Side-chain changes in a minibinder against a CarD-like protein

The target was a CarD-like/TRCF RNAP-interacting domain-containing protein from unclassified Acidobacteriota, possibly just one domain of it: MEIKEFKIGDKVVYPNHGLGVIEQIEKRATGDRMEEFLTLRIVANDSTVMVPRSNTANVGLRRVVTKKEVEEVFDVLKDTKITLYDDWKGRFQENSDKMRTGSITEVARVFKSLSHLALQKNLSYRERRMLDKAKYLIVSEIAEVERLPIDQVEAKIDRAVARGIKQVRDR

The starting design was an 84-residue helical minibinder: SREILERAYDAAERLYEAAEKGDDAKIRELASELSDLFDEYMEETQSGAFDIAENFLFDIKKGNAVFKYLIAQSIRDLIAEELQ

The binder's second helix lay against the target's Tyr125, Arg126 and Arg129. Its third helix ran past the target's Tyr14, Asn16, His17 and Arg100, and its fourth met a largely nonpolar patch including Phe37, Val51, Pro52 and Val59. All structures and effects here were computed, with each outcome resting on a prediction of interface quality and none on measurement. Each variant was built on and compared with the template, meaning the best design up to that point. Mutations are always in the binder.

1. Valine in place of Asp59 ranked far lower. On the third helix, the aspartate had hydrogen-bonded to the target's Tyr14 and His17 while resting against Tyr14. Valine's side chain cannot form those bonds, which may be why no reliable complex was predicted.

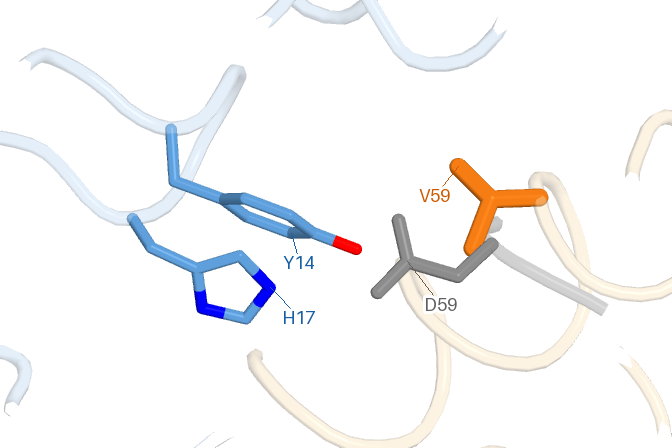
Valine in place of Asp59 near the target's Tyr14 and His17, with the old side chain gray, the new one orange and target residues blue. Only one of the repeated predictions is pictured each time, with dashes for its possible hydrogen bonds; only those that persist from model to model count as bonds in the text.

2. With histidine in place of Asp59, predicted affinity fell sharply, and the binder's position was uncertain. Histidine can hydrogen-bond, so polarity alone seemed insufficient. The target's Tyr14 and His17 probably suited the aspartate's compact, negatively charged group better than a ring.

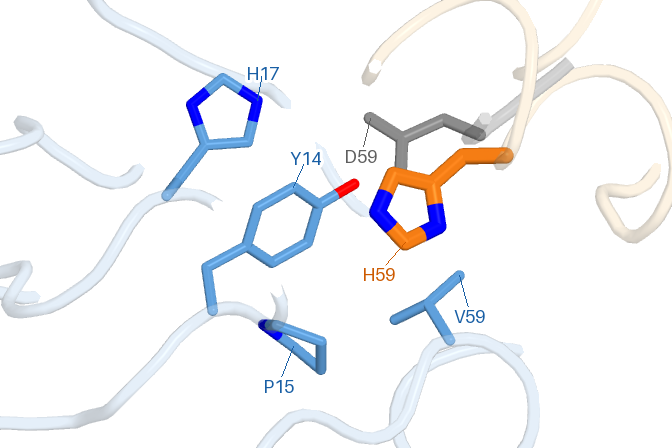
Histidine in place of Asp59, with the target's Tyr14, Pro15, His17 and Val59.

3. Arginine in place of Glu54 was computed to be very unfavorable. This third-helix glutamate had formed a salt bridge with the target's Arg129. No dependable pose emerged, plausibly because the mutation put a positive charge beside an already arginine-rich surface.

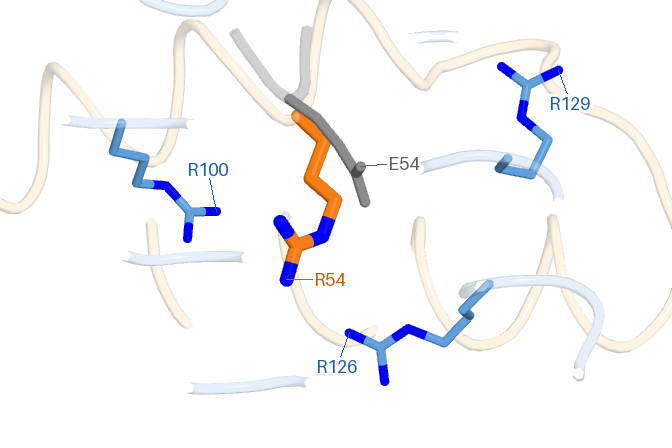
Arginine in place of Glu54, with the target's Arg100, Arg126 and Arg129.

4. Tyrosine in place of Asp39, together with proline in place of Asn64, ranked higher and became the template. On the second helix, Asp39 had formed salt bridges with the target's Arg126 and Arg129; the tyrosine packed against both and against Tyr125, as a flat ring can. The binder's Asp36 took up a salt bridge to Arg126, while its Met42 lost contact with Arg129 and its Gln46 stopped packing on Tyr125. In the loop before the fourth helix, Asn64 had only grazed the target, whereas proline rested on the target's Asn55. Neither mutation could be credited separately.

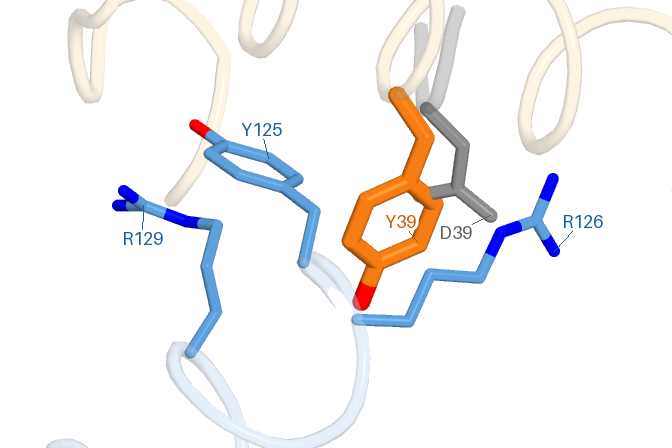
Tyrosine in place of Asp39, with the target's Tyr125, Arg126 and Arg129.

5. Histidine in place of Gly63 sent computed binding far down. The loop glycine had only brushed the target's Asn55 and Asn58, yet the variant could not be placed with confidence. There may have been little room for a side chain, or the turn may have needed glycine's backbone freedom.

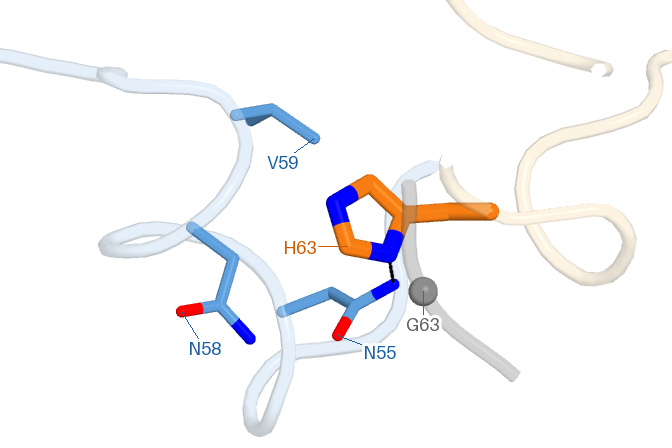
Histidine in place of Gly63, with the target's Asn55, Asn58 and Val59.

6. Tyrosine in place of Lys62 was predicted to be harmless but no help, so the template stayed. The loop lysine had lain against the target's Asn58; tyrosine instead packed on Arg100, with a backbone hydrogen bond. The binder's Phe58 gained contact with the target's Met99, but its Asp59 lost the hydrogen bond to Tyr14, among other shifts. Gains and losses apparently canceled.

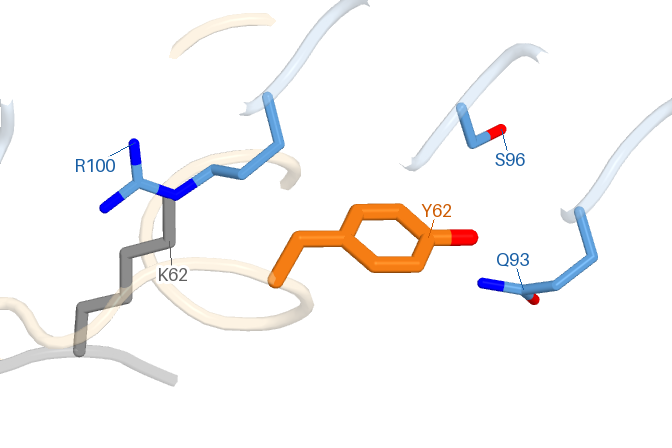
Tyrosine in place of Lys62, with the old binder laid onto the new pose and the target's Gln93, Ser96 and Arg100 drawn.

7. Tyrosine in place of Asn55, combined with tyrosine in place of Lys62, ranked far lower, with no trustworthy pose. The binder's Asn55, on the third helix, had hydrogen-bonded to the target's Asn16 and Lys133 and packed on His17. Since Tyr62 alone had been neutral on this template, the comparison pointed to Tyr55, whose ring was probably too bulky for the amide's place.

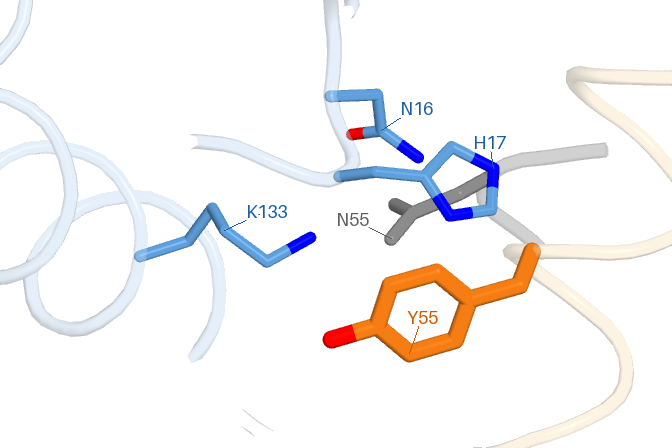
Tyrosine in place of Asn55, with the target's Asn16, His17 and Lys133.

8. Leucine in place of Asp59 was predicted to be very harmful, and the complex again became uncertain. Leucine resembles aspartate in shape but is nonpolar, so the result suggested that filling the space could not replace hydrogen bonds to the target's Tyr14 and His17.

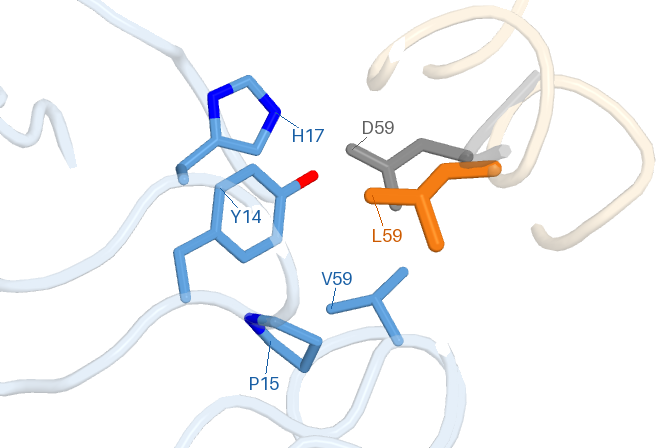
Leucine in place of Asp59, with the target's Tyr14, Pro15, His17 and Val59.

9. Predicted affinity fell with leucine in place of Phe67. From the fourth helix, the phenylalanine had packed on the target's Val51, Pro52 and Val59, while leucine made only glancing contact with Met50, Asn55 and Val59. The smaller side chain apparently underfilled the patch, and a new backbone hydrogen bond between the binder's Lys62 and the target's Asn58 did not compensate.

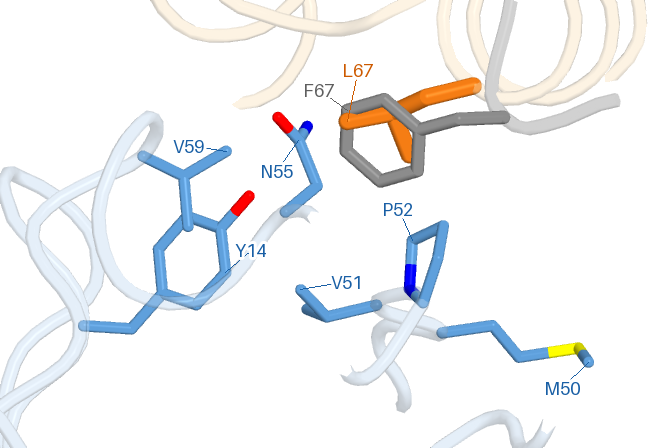
Leucine in place of Phe67, with the target's Tyr14, Met50, Val51, Pro52, Asn55 and Val59.

10. Serine in place of Asp36, along with isoleucine in place of Gln46, was computed to be strongly unfavorable and gave no convincing pose. Asp36 had held the salt bridge to the target's Arg126, whereas Gln46, in a loop, had scarcely reached Tyr125. Losing the charge was the likelier cause, although the mutations were not separated.

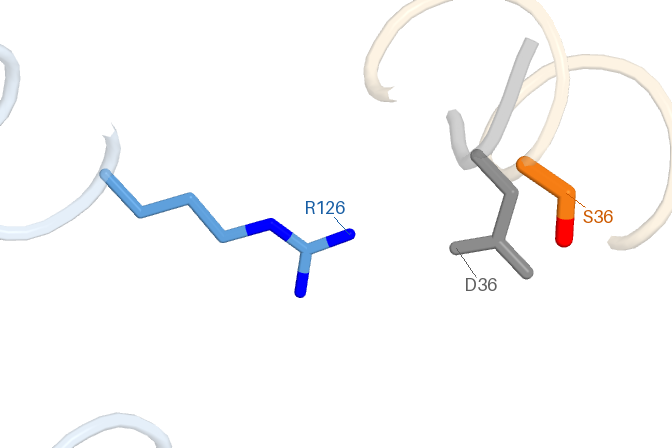
Serine in place of Asp36, with the target's Arg126.

11. Computed binding went up with valine in place of Ile79, and this variant became the template. Neither side chain at this fourth-helix position made lasting contact with the target, so the contacts did not explain the gain.

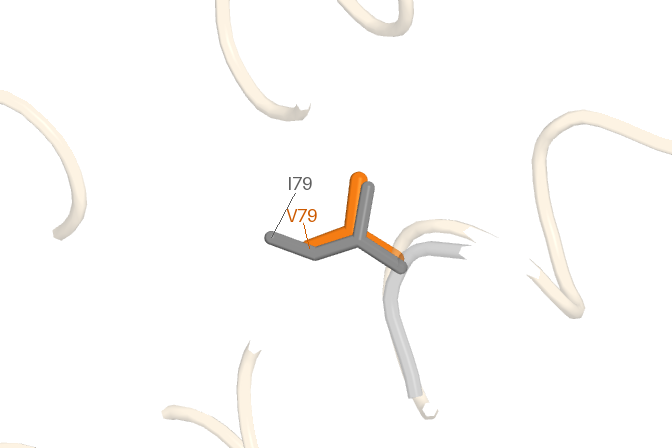
Valine in place of Ile79, with no target residue close enough to be drawn.

12. Histidine in place of Gly63, now on the Val79 template, ranked far lower. Unlike glycine, it hydrogen-bonded to the target's Tyr14 and packed on Val59. However, the binder shifted, and its Pro64, Val66 and Phe67 lost their contacts with the target's Asn55, Phe37 and Val51, respectively. Making room for the ring seemingly cost more than it returned.

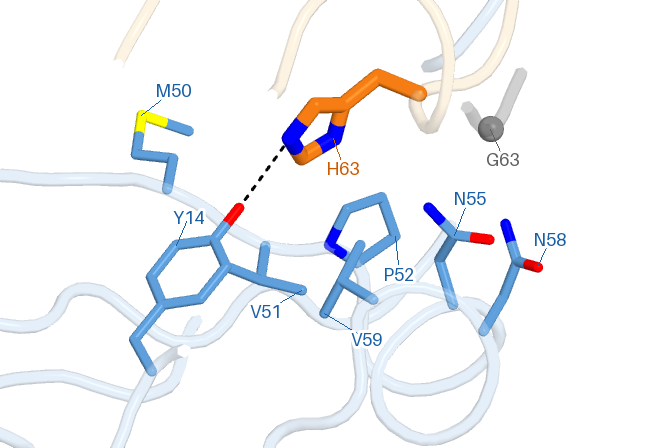
Histidine in place of Gly63, with the target's Tyr14, Met50, Val51, Pro52, Asn55, Asn58 and Val59.

13. With methionine in place of Glu43 and glutamate in place of Asn55, predicted affinity fell steeply. Met43, on the second helix, packed on the target's Tyr125 as Glu43 had. Glu55 stayed against the target's Asn16 and His17, trading the hydrogen bond to Lys133 for one to Asn16 and a salt bridge to Arg100. The binder gained some contacts elsewhere, but its Asp36 lost Arg126 and its Tyr39 lost Tyr125. That loosening of the second helix might explain the fall, whichever mutation caused it.

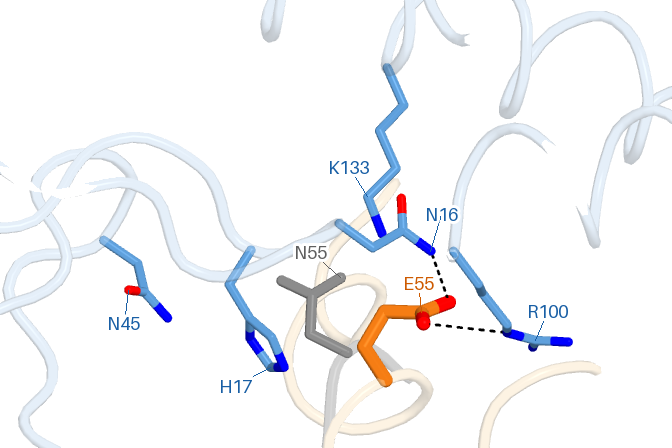
Glutamate in place of Asn55, with the target's Asn16, His17, Asn45, Arg100 and Lys133.

14. Glutamine in place of Asn55 plus proline in place of Asp59 ranked much lower, leaving the binding arrangement unresolved. Glutamine lengthened the amide that had reached the target's Lys133. Proline removed the side-chain hydrogen bonds to the target's Tyr14 and His17 and could also have distorted the third helix. Either change might have been enough.

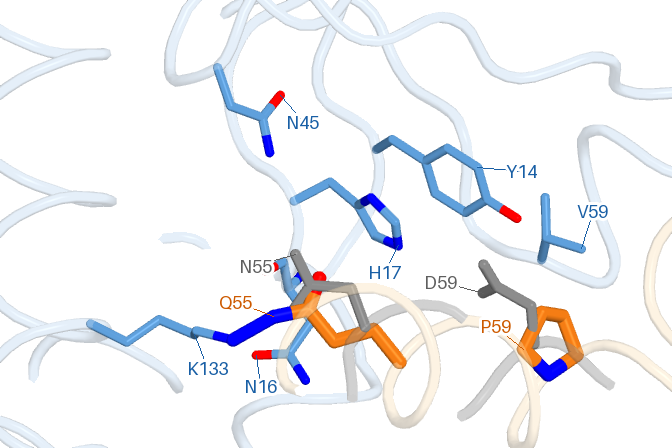
Glutamine in place of Asn55 and proline in place of Asp59, with the target's Tyr14, Asn16, His17, Asn45, Val59 and Lys133.

15. Phenylalanine in place of Met42 was predicted to be highly harmful. The second-helix methionine had packed on the target's Tyr125, with a backbone hydrogen bond as well. Phenylalanine kept only the packing, and the binder's Glu43 and Ser47 lost their own contacts with Tyr125. A rigid ring probably crowded a spot where flexible methionine had fitted.

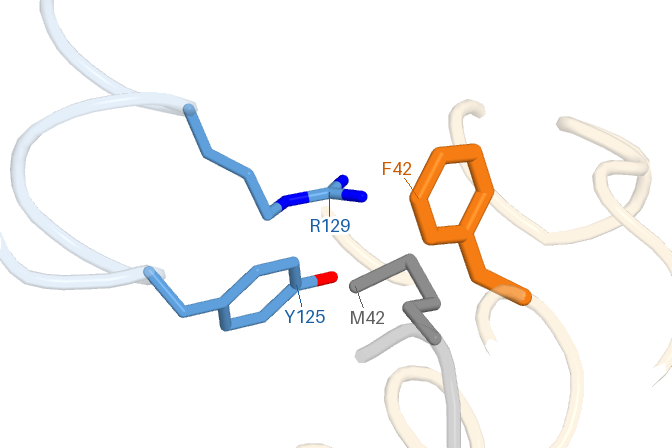
Phenylalanine in place of Met42, with the target's Tyr125 and Arg129.

16. Aspartate in place of Phe58 was computed to be favorable and was carried into the template. On the third helix, the phenylalanine had packed on the target's Asn16 and Arg100. Aspartate gave up Asn16 but stayed against Arg100 and formed a salt bridge with it, suggesting that this arginine was better served by an opposite charge.

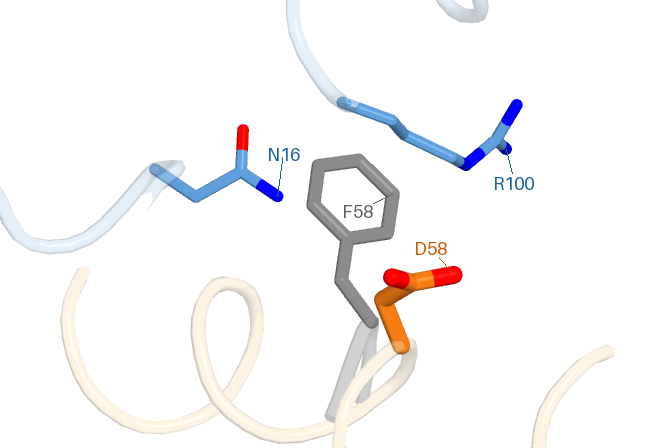
Aspartate in place of Phe58, with the target's Asn16 and Arg100.

17. Tyrosine in place of Lys62, on the Asp58 template, ranked lower. The lysine had been packing on the target's Val59; tyrosine only skimmed Arg100, and the binder's Asp58 lost its packing on that arginine. A mutation that had been neutral alongside Phe58 may now have been competing with the aspartate for Arg100.

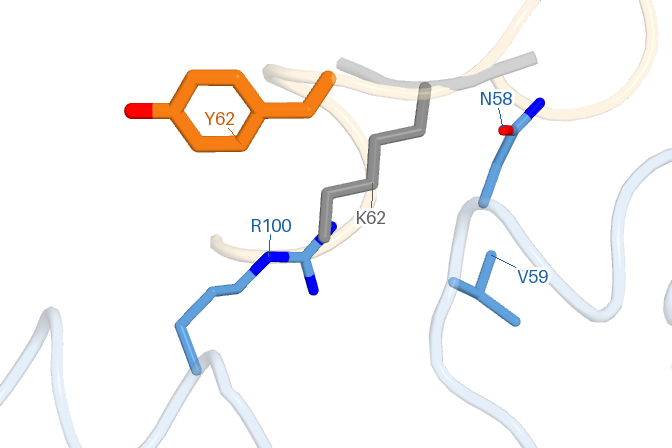
Tyrosine in place of Lys62, with the target's Asn58, Val59 and Arg100.

18. Computed binding went down with histidine in place of Gly63 and arginine in place of Ser74. His63 hydrogen-bonded to the target's Tyr14 and Asn55 and packed on Val59. On the fourth helix, Arg74 reached the backbone of the target's Thr48, where serine had made no stable contact. Yet the binder's Val66 again lost the target's Phe37, consistent with a crowded loop. The drop was milder than with His63 alone, but the template had changed too, so Arg74 could not be credited.

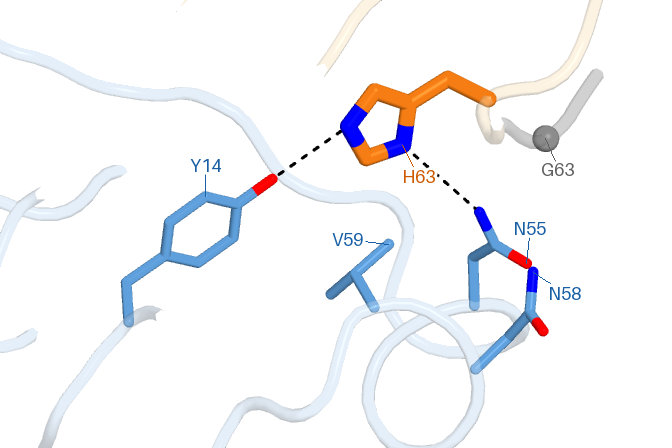
Histidine in place of Gly63, with the target's Tyr14, Asn55, Asn58 and Val59.

The best design was variant 16, which carried Tyr39, Asp58, Pro64 and Val79. It ranked far higher than the start and had a confidently predicted interface: SREILERAYDAAERLYEAAEKGDDAKIRELASELSDLFYEYMEETQSGAFDIAENFLDDIKKGPAVFKYLIAQSIRDLVAEELQ

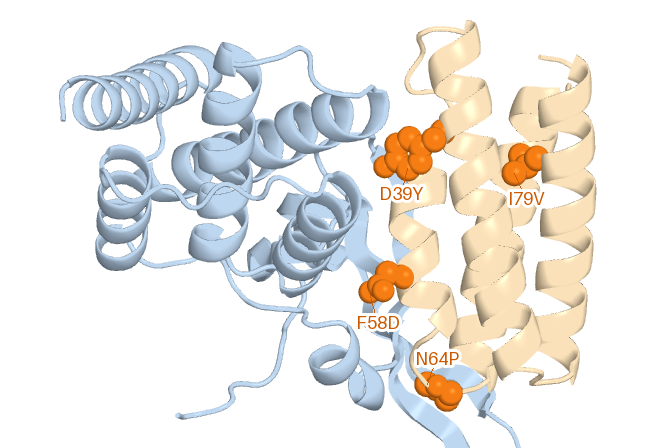
The final complex, with the target pale blue, the binder pale orange and side chains that differ from the start shown as orange spheres.

Against this target, the predictions favored a polar third helix flanked by close packing. On that helix, they favored aspartate at binder position 59 for the target's Tyr14 and His17, a small amide at 55 near Asn16 and Lys133, and aspartate at 58 for Arg100. Asp51 paired with the target's Arg129, and position 54 did far better acidic than basic.

Around the target's Tyr125, Arg126 and Arg129, the favored binder combination was Asp36, Tyr39 and a flexible Met42, although Tyr39 was only tested together with Pro64. The target's nonpolar patch was best met by a full aromatic ring at binder position 67, with Val66 and Leu70 resting on the target's Phe37.

The predictions argued against replacing the binder's Asp59, shrinking Phe67, and putting rings at 42, 55 or 63, or at 62 once Asp58 was present. New hydrogen bonds and salt bridges generally did not pay off when established packing was lost elsewhere.